The target is a DUF1579 domain-containing protein from Zobellia. The site is a set of strands and adjoining loops, where hydrophobic side chains sit among lysines and acidic residues.

Target sequence: MLLVFLCAFGASAQETNVDQAAGLKRYIGEWVSTVSPESNEVGAQPDIKMVNVPKMEGTALQVEVFQFRNNAYVSILVELINHDVTTNKIVALGQNEKGESFSGTGSFSDKDHWLMTDHDFNGKHTQTVSFQFFSDNEVYLEGKDNTGKILWKTRYVKK

The binder is a nanobody (VHH), starting from: QLQLQESGPGLVKPSETLSLTCTVSGGSVTSRGALWGWIRQPPGKGLEWIGDIDYERSTNYNPSLENRVTISVDTSKNQFSLKLSSVTAADTAVYYCARDDHLVPVFDPEEVRGQGTLVTVSS

Structure prediction before any mutation:
């Protein structure tokens, strides 16, 4: 009798109840690119910098990505990413340096894995972005098109 | 300036292996942040991404082809290569090698592409 109730509760808790807001808060901070976990060149400027500033007490993030060019960091991507409490999804609106705008929706499937699907404003799929946290201080990002081709990939460590 | 040139046989028999080489000049195959890729365009169809290899030798292949594709790098010759096994007439296409800058999060990254080489699969 008692055993039957325990089995019923376990399956429900694992499927859809990842804390999306807590997941997004792990993305807060200043992050710099590396080529691999062990190969950050001493004294060199990181190629990419990402600055994620909390808004709305951490349920939204202002994301800005910079590339080092010509002795300066140039803004190449701006994005607002937030937890939508009405859908329990992560939603995003952004623009890259070519002026290409996109919207995204997605979620954390567990505390360390987050997937976003992006579309342009004509409804065309632009990329699927996967996020993998190796720790609170290291995250790997990868953008792929609908054929599975990597469009870009960046490993970040927190400053 | 970075330049890419495809080379290899223009005619391959069915069931054999298509083998192409891309020679890189004006840059290095070991360049950090580079993806070295192969794409093809069958007659009358759009471009199809085949796969790529990065400077750390990590490969990523189109799932529809992955059982037949091998991409490799020869750093001593500054080249990278494509092998596509068990070819059929459906593999007839213009084949291009390409370099993409994979550090910039854009939908259509900057690409340097070779001139292309037609490979015909015919008995």
């Amino acid at each position: 009798m008692l055993l039957v109730f325990l089995c019923a509760f376990g399956a429900s808790a694992q499927e859809t109840n990842v804390d999306q807001a807590a997941g997004l808060k792990r993305y807060i901070g200043e992050w710099v690119s590396t080529v691999s976990p062990e190969s950050n060149e001493v004294g060199a400027q990181p190629d990419i910098k990402m600055v994620n500033v909390p808004k709305m007490e951490g349920t939204a993030l202002q994301v800005e990505v910079f590339q080092f060019r010509n002795n300066a960091y140039v803004s190449i991507l701006v994005e607002l990413i937030n937890h939508d409490v009405t859908t329990n999804k992560i939603v995003a609106l952004g623009q890259n340096e070519k002026g290409e705008s996109f919207s995204g929706t997605g979620s954390f499937s567990d505390k360390d894995h987050w997937l976003m699907t992006d579309h342009d404003f004509n409804g065309k799929h632009t990329q699927t972005v996967s996020f993998q946290f190796f720790s609170d201080n290291e995250v790997y990002l990868e953008g792929k098109d609908n054929t599975g081709k990597i469009l870009w990939k960046t490993r970040y460590v927190k400053k | 300036q970075l330049q890419l040139q495809e080379s290899g046989p223009g005619l391959v028999k069915p069931s054999e292996t298509l083998s192409l080489t891309c020679t890189v000049s004006g840059g290095s195959v070991t360049s950090r942040g580079a993806l070295w890729g192969w794409i093809r365009q069958p007659p009358g169809k759009g471009l199809e991404w085949i796969g790529d290899i990065d400077y750390e030798r990590s490969t990523n292949y189109n799932p529809s082809l992955e059982n037949r594709v091998t991409i490799s790098v020869d750093t001593s010759k500054n080249q990278f290569s494509l092998k596509l096994s068990s070819v059929t007439a459906a593999d007839t296409a213009v084949y291009y090698c390409a370099r993409d800058d994979h550090l910039v999060p854009v939908f259509d990254p900057e690409e340097v592409r070779g001139q292309g080489t037609l490979v015909t699969v015919s008995s």

Numbering runs sequentially along each chain, with no antibody scheme applied. Every structure and binding outcome here comes from computation, not measurement. Each step mutates the incumbent, meaning the best design so far, and is compared with it.

Step 1 changes V to I at position 106 and F to G at position 107, in CDR3. V106 only grazes the target, while F107 rests against target E100, F102, T126 and Q127. Predicted affinity after this pair is reduced. The variant has no reliable pose; losing the ring is a plausible cause, but the mutations are not separated.

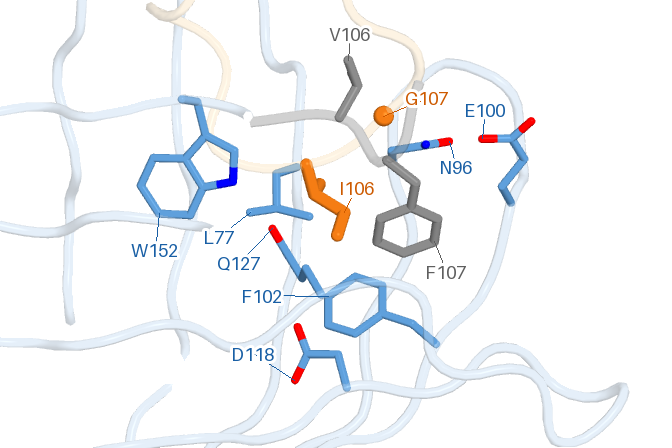
V to I at position 106 and F to G at position 107, with old side chains gray, new ones orange, and target residues including E100, F102 and W152 blue. Dashes in these pictures mark polar contacts in a single prediction; the text counts only contacts that most of the models share.

Step 2 combines N to F at position 60, in CDR2, with V to P at position 106. Unlike the loosely engaged V106, N60 has definite partners, hydrogen bonding to the backbone of target G148 and touching I150. In this variant, predicted recognition is far poorer than in the incumbent. No dependable pose emerges. Phenylalanine cannot make that hydrogen bond, and proline may distort CDR3.

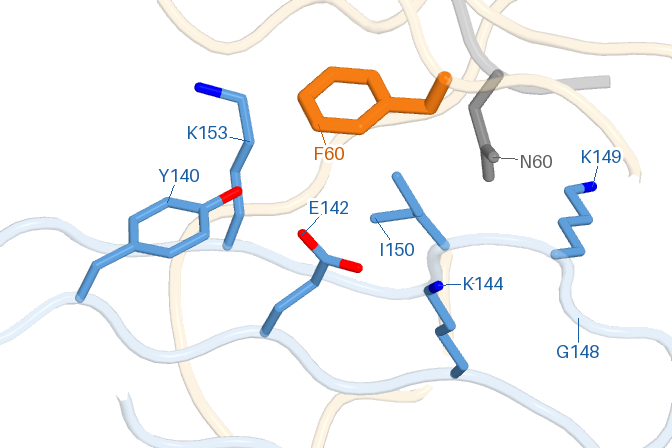
N to F at position 60, near target G148, K149 and I150.

Step 3 makes D to N at position 54 and F to S at position 107. D54, in CDR2, forms a salt bridge with target K153, and F107 covers the patch around target F102. The predicted effect is much weaker binding. The binder cannot be placed with confidence, and either the lost charge or the lost ring could be responsible.

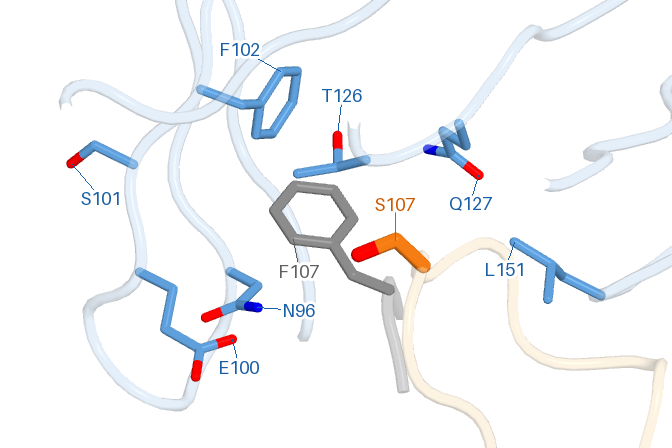
F to S at position 107, near target E100, F102, T126 and Q127.

Step 4 pairs P to G at position 105 with F to Y at position 107. P105 lies against target I76 and W152, and F107 against its usual patch. When you put both in, predicted affinity falls sharply. There is no trustworthy pose to show which mutation matters.

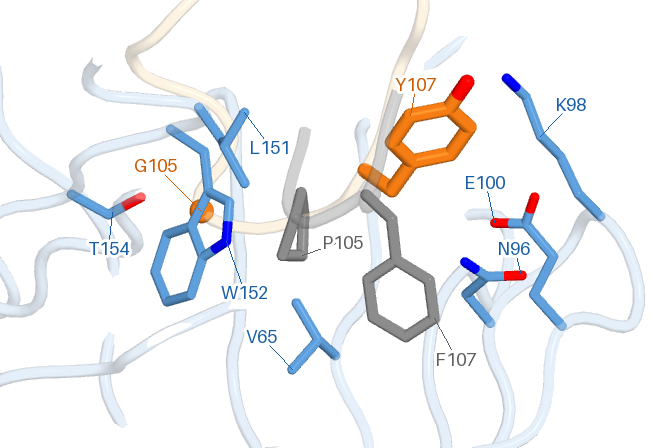
P to G at position 105 and F to Y at position 107, overlaid on the earlier pose near target N96, E100 and W152.

Step 5 tries P to G at position 105 alone, removing the ring that meets target I76 and W152. Computed affinity is greatly reduced. The pose is uncertain, but glycine probably costs both packing and loop rigidity. This mutation could account for step 4, so the effect of tyrosine at 107 remains unknown.

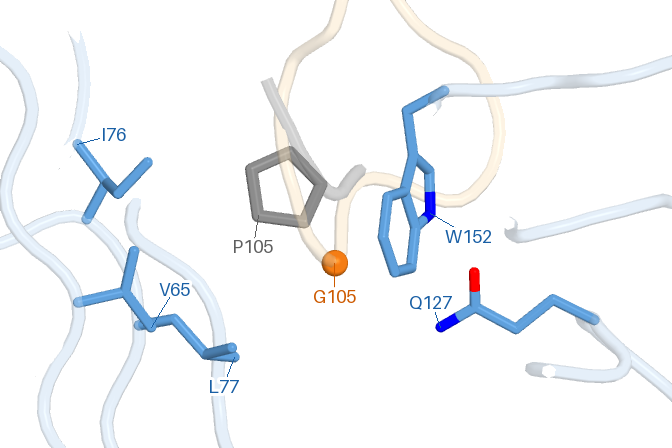
P to G at position 105, near target I76, L77 and W152.

Step 6 is D to P at position 101, a CDR3 residue that just brushes target Q67 and L151. Modelled recognition is far poorer than the incumbent's. No clear pose results, and such light contacts do not explain the drop. Proline may impose an unsuitable backbone shape.

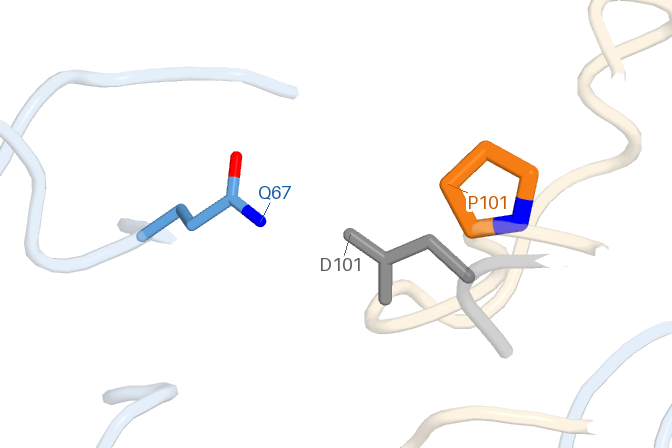
D to P at position 101, near target Q67.

Step 7 changes E to V at position 56, in CDR2, and D to W at position 108, in CDR3. E56 skims target S36, and D108 makes a backbone hydrogen bond to target K98. Binding is expected to get weaker. With the placement unresolved, neither mutation can be singled out.

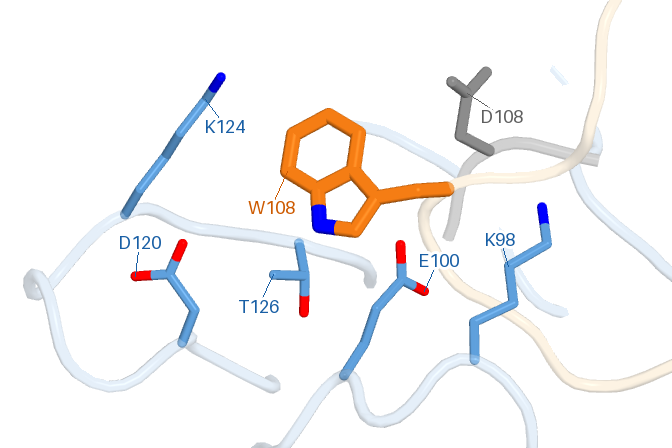
D to W at position 108, near target K98, E100 and T126.

Step 8 is G to Y at position 33, in CDR1, where glycine has no consistent target contact. With this tyrosine in the binder, predicted affinity rises, and the variant becomes the incumbent. Y33 lies against target D47 and hydrogen bonds to it, probably helping by putting an idle position to work. Binder V106 also gains contact with target K98, while binder L103 leaves target D47.

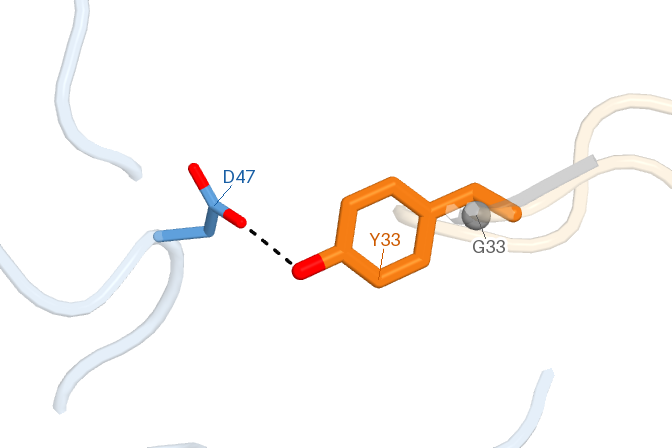
G to Y at position 33, near target D47.

Step 9 tries N to Y at position 60, replacing the amide that contacts target G148 and I150. Predicted affinity is greatly reduced. As with phenylalanine here, no convincing pose appears, which suggests that this spot beside the target backbone suits a small polar group better than a ring.

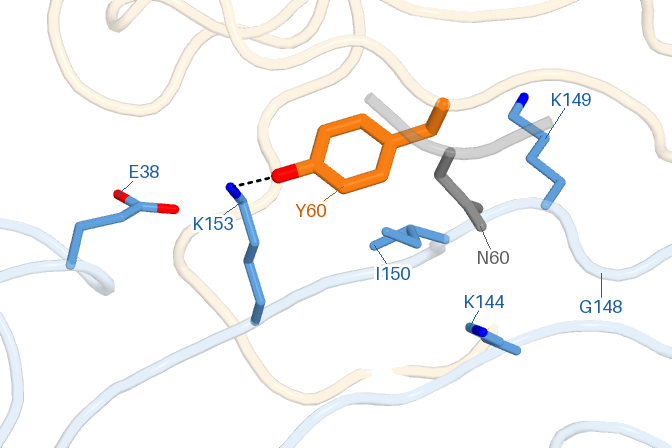
N to Y at position 60, near target G148, K149 and I150.

Step 10 is F to V at position 107, where the ring contacts target E100, F102, T126 and Q127. In this variant, computed recognition is much poorer. Valine only grazes target T126, Q127 and L151, and binder V106 and P109 lose their packing. It seems too short to span the patch.

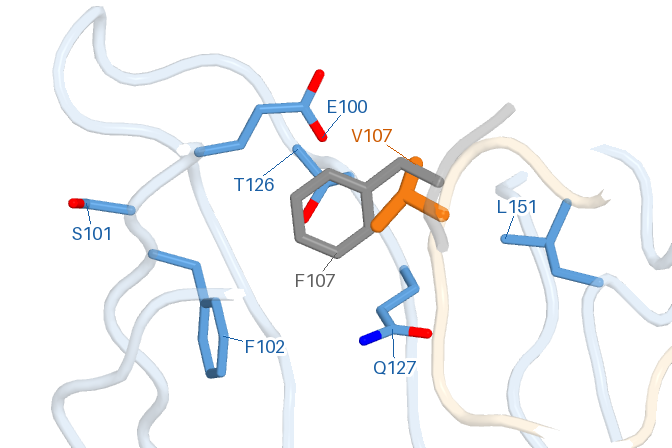
F to V at position 107, near target F102, T126 and Q127.

Step 11 replaces the same ring on the same patch, with F to I at position 107. The predicted effect is much weaker binding. Isoleucine reaches target E100 and F102 but does not pack against T126 or Q127, and binder V106 and P109 again lose contacts. Hydrophobicity alone apparently cannot replace a broad, flat ring.

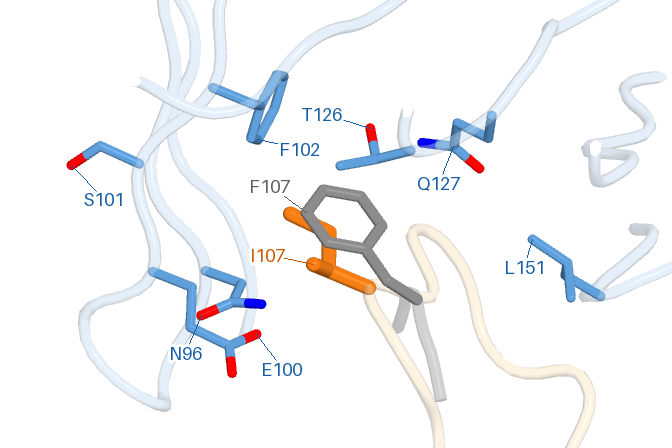
F to I at position 107, near target E100, F102 and T126.

Step 12 is H to Y at position 102, in CDR3. The histidine leans on target K153, and their backbones share a hydrogen bond. When you put tyrosine in, modelled affinity rises, so Y102 joins Y33 in the incumbent. It keeps both interactions and adds packing against target W152, the likely benefit of a larger ring. Binder L103 regains target D47, while binder V106 lets go of target K98.

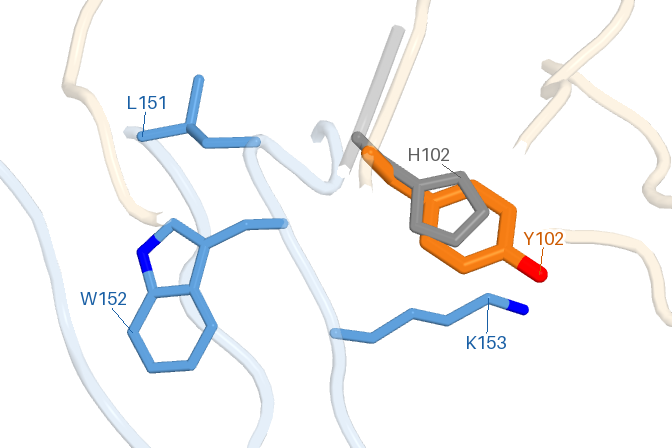
H to Y at position 102, near target L151, W152 and K153.

Step 13 makes F to G at position 107 on its own, removing the side chain from the patch around target F102. Predicted affinity is greatly reduced. Glycine makes only a backbone hydrogen bond to target K98. Binder P109 loses target L151, and binder E111 loses its salt bridge to target K149, so the ring may also help seat the surrounding loop.

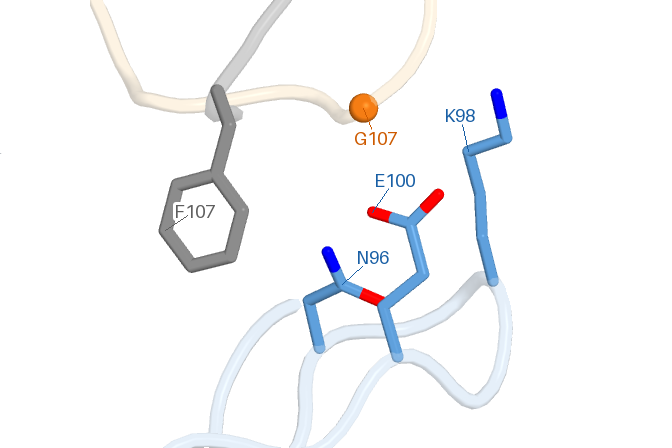
F to G at position 107, with the old binder overlaid on the new pose near target N96, K98 and E100.

Step 14 is P to K at position 105, the proline resting on target I76 and W152. Predicted recognition is far poorer than the incumbent's. Yet lysine packs against target L77, F102, Q127 and W152, forms salt bridges with E79 and D118, and makes a backbone hydrogen bond to N96. These gains do not explain the result. Neighbouring contacts rearrange, with binder F107 losing target Q127, so proline may hold a loop shape that neither lysine nor glycine preserves.

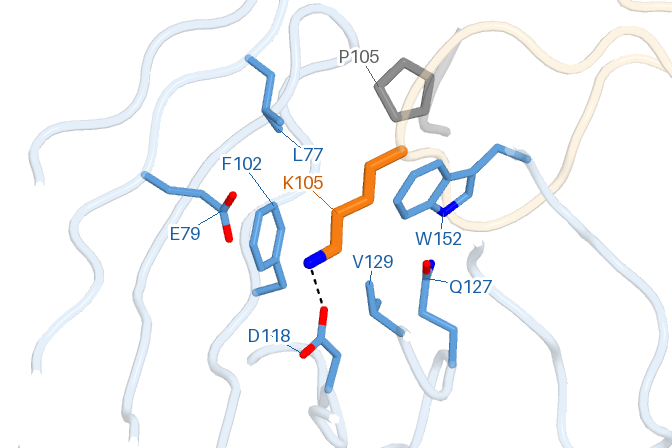
P to K at position 105, near target E79, D118 and W152.

Step 15 tries Y to E at position 33, where tyrosine packs against and hydrogen bonds to target D47. Binding is expected to get weaker. Glutamate finds no lasting contact, and binder Y102 and L103 lose target W152 and I48, respectively. Like the original glycine it lacks the ring, and its charge may also be repelled by target D47.

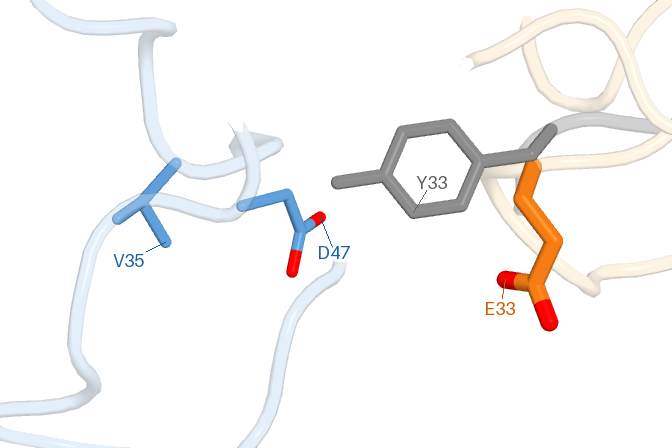
Y to E at position 33, near target V35 and D47.

Step 16 combines E to G at position 56 with D to T at position 100, in CDR3. In the incumbent, E56 hydrogen bonds to target S36, and D100 forms a salt bridge with target K149. With both mutations in, predicted affinity rises, and both are kept. G56 has no stable contact, while T100 hydrogen bonds to target K149, which gains a salt bridge with binder D52 and loses one with binder E111. Binder V106 returns to target K98, and binder F107 adds a backbone hydrogen bond to target E100. This rearrangement may seat CDR3 better, but neither mutation can be credited alone.

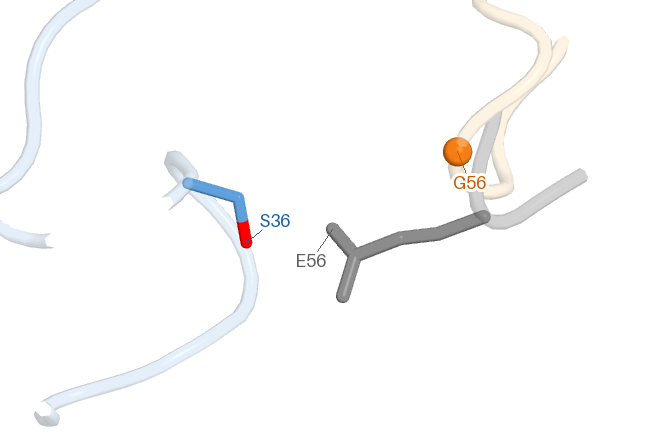
E to G at position 56, near target S36.

The best design overall carries G to Y at position 33, E to G at position 56, D to T at position 100 and H to Y at position 102. Its interface is confidently modelled, and it is predicted to bind far better than the start.

Final sequence: QLQLQESGPGLVKPSETLSLTCTVSGGSVTSRYALWGWIRQPPGKGLEWIGDIDYGRSTNYNPSLENRVTISVDTSKNQFSLKLSSVTAADTAVYYCARTDYLVPVFDPEEVRGQGTLVTVSS

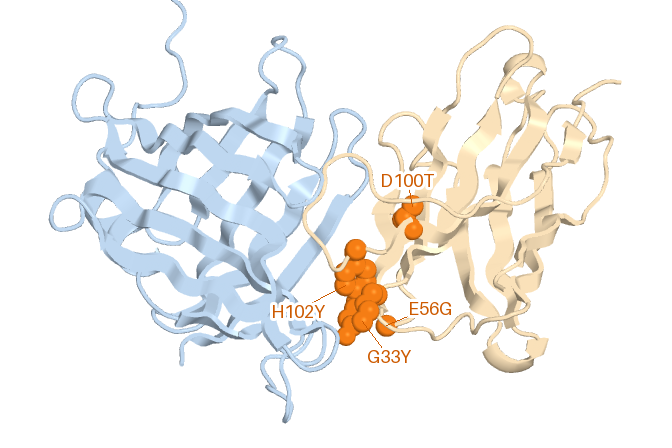
The final complex, with the target pale blue, the binder pale orange and side chains that differ from the start as orange spheres.

For this target, the predictions favor a CDR3 with phenylalanine at 107 across target E100, F102, T126 and Q127, and proline at 105 against target I76 and W152. They favor tyrosine at 102 to reach target W152 and K153, tyrosine at 33 to engage target D47, and a small hydrogen bond donor, asparagine, at 60. Glycine at 56 and threonine at 100 are supported only as a pair. The final model also has binder D52 and D54 meeting target K149 and K153, binder R32 meeting target D47, and framework W49 on the target's T147 to K149 loop, though none of these is tested alone.

The predictions argue against small or aliphatic residues at 107, glycine or lysine at 105, proline at 101, an aromatic ring at 60 and glutamate at 33.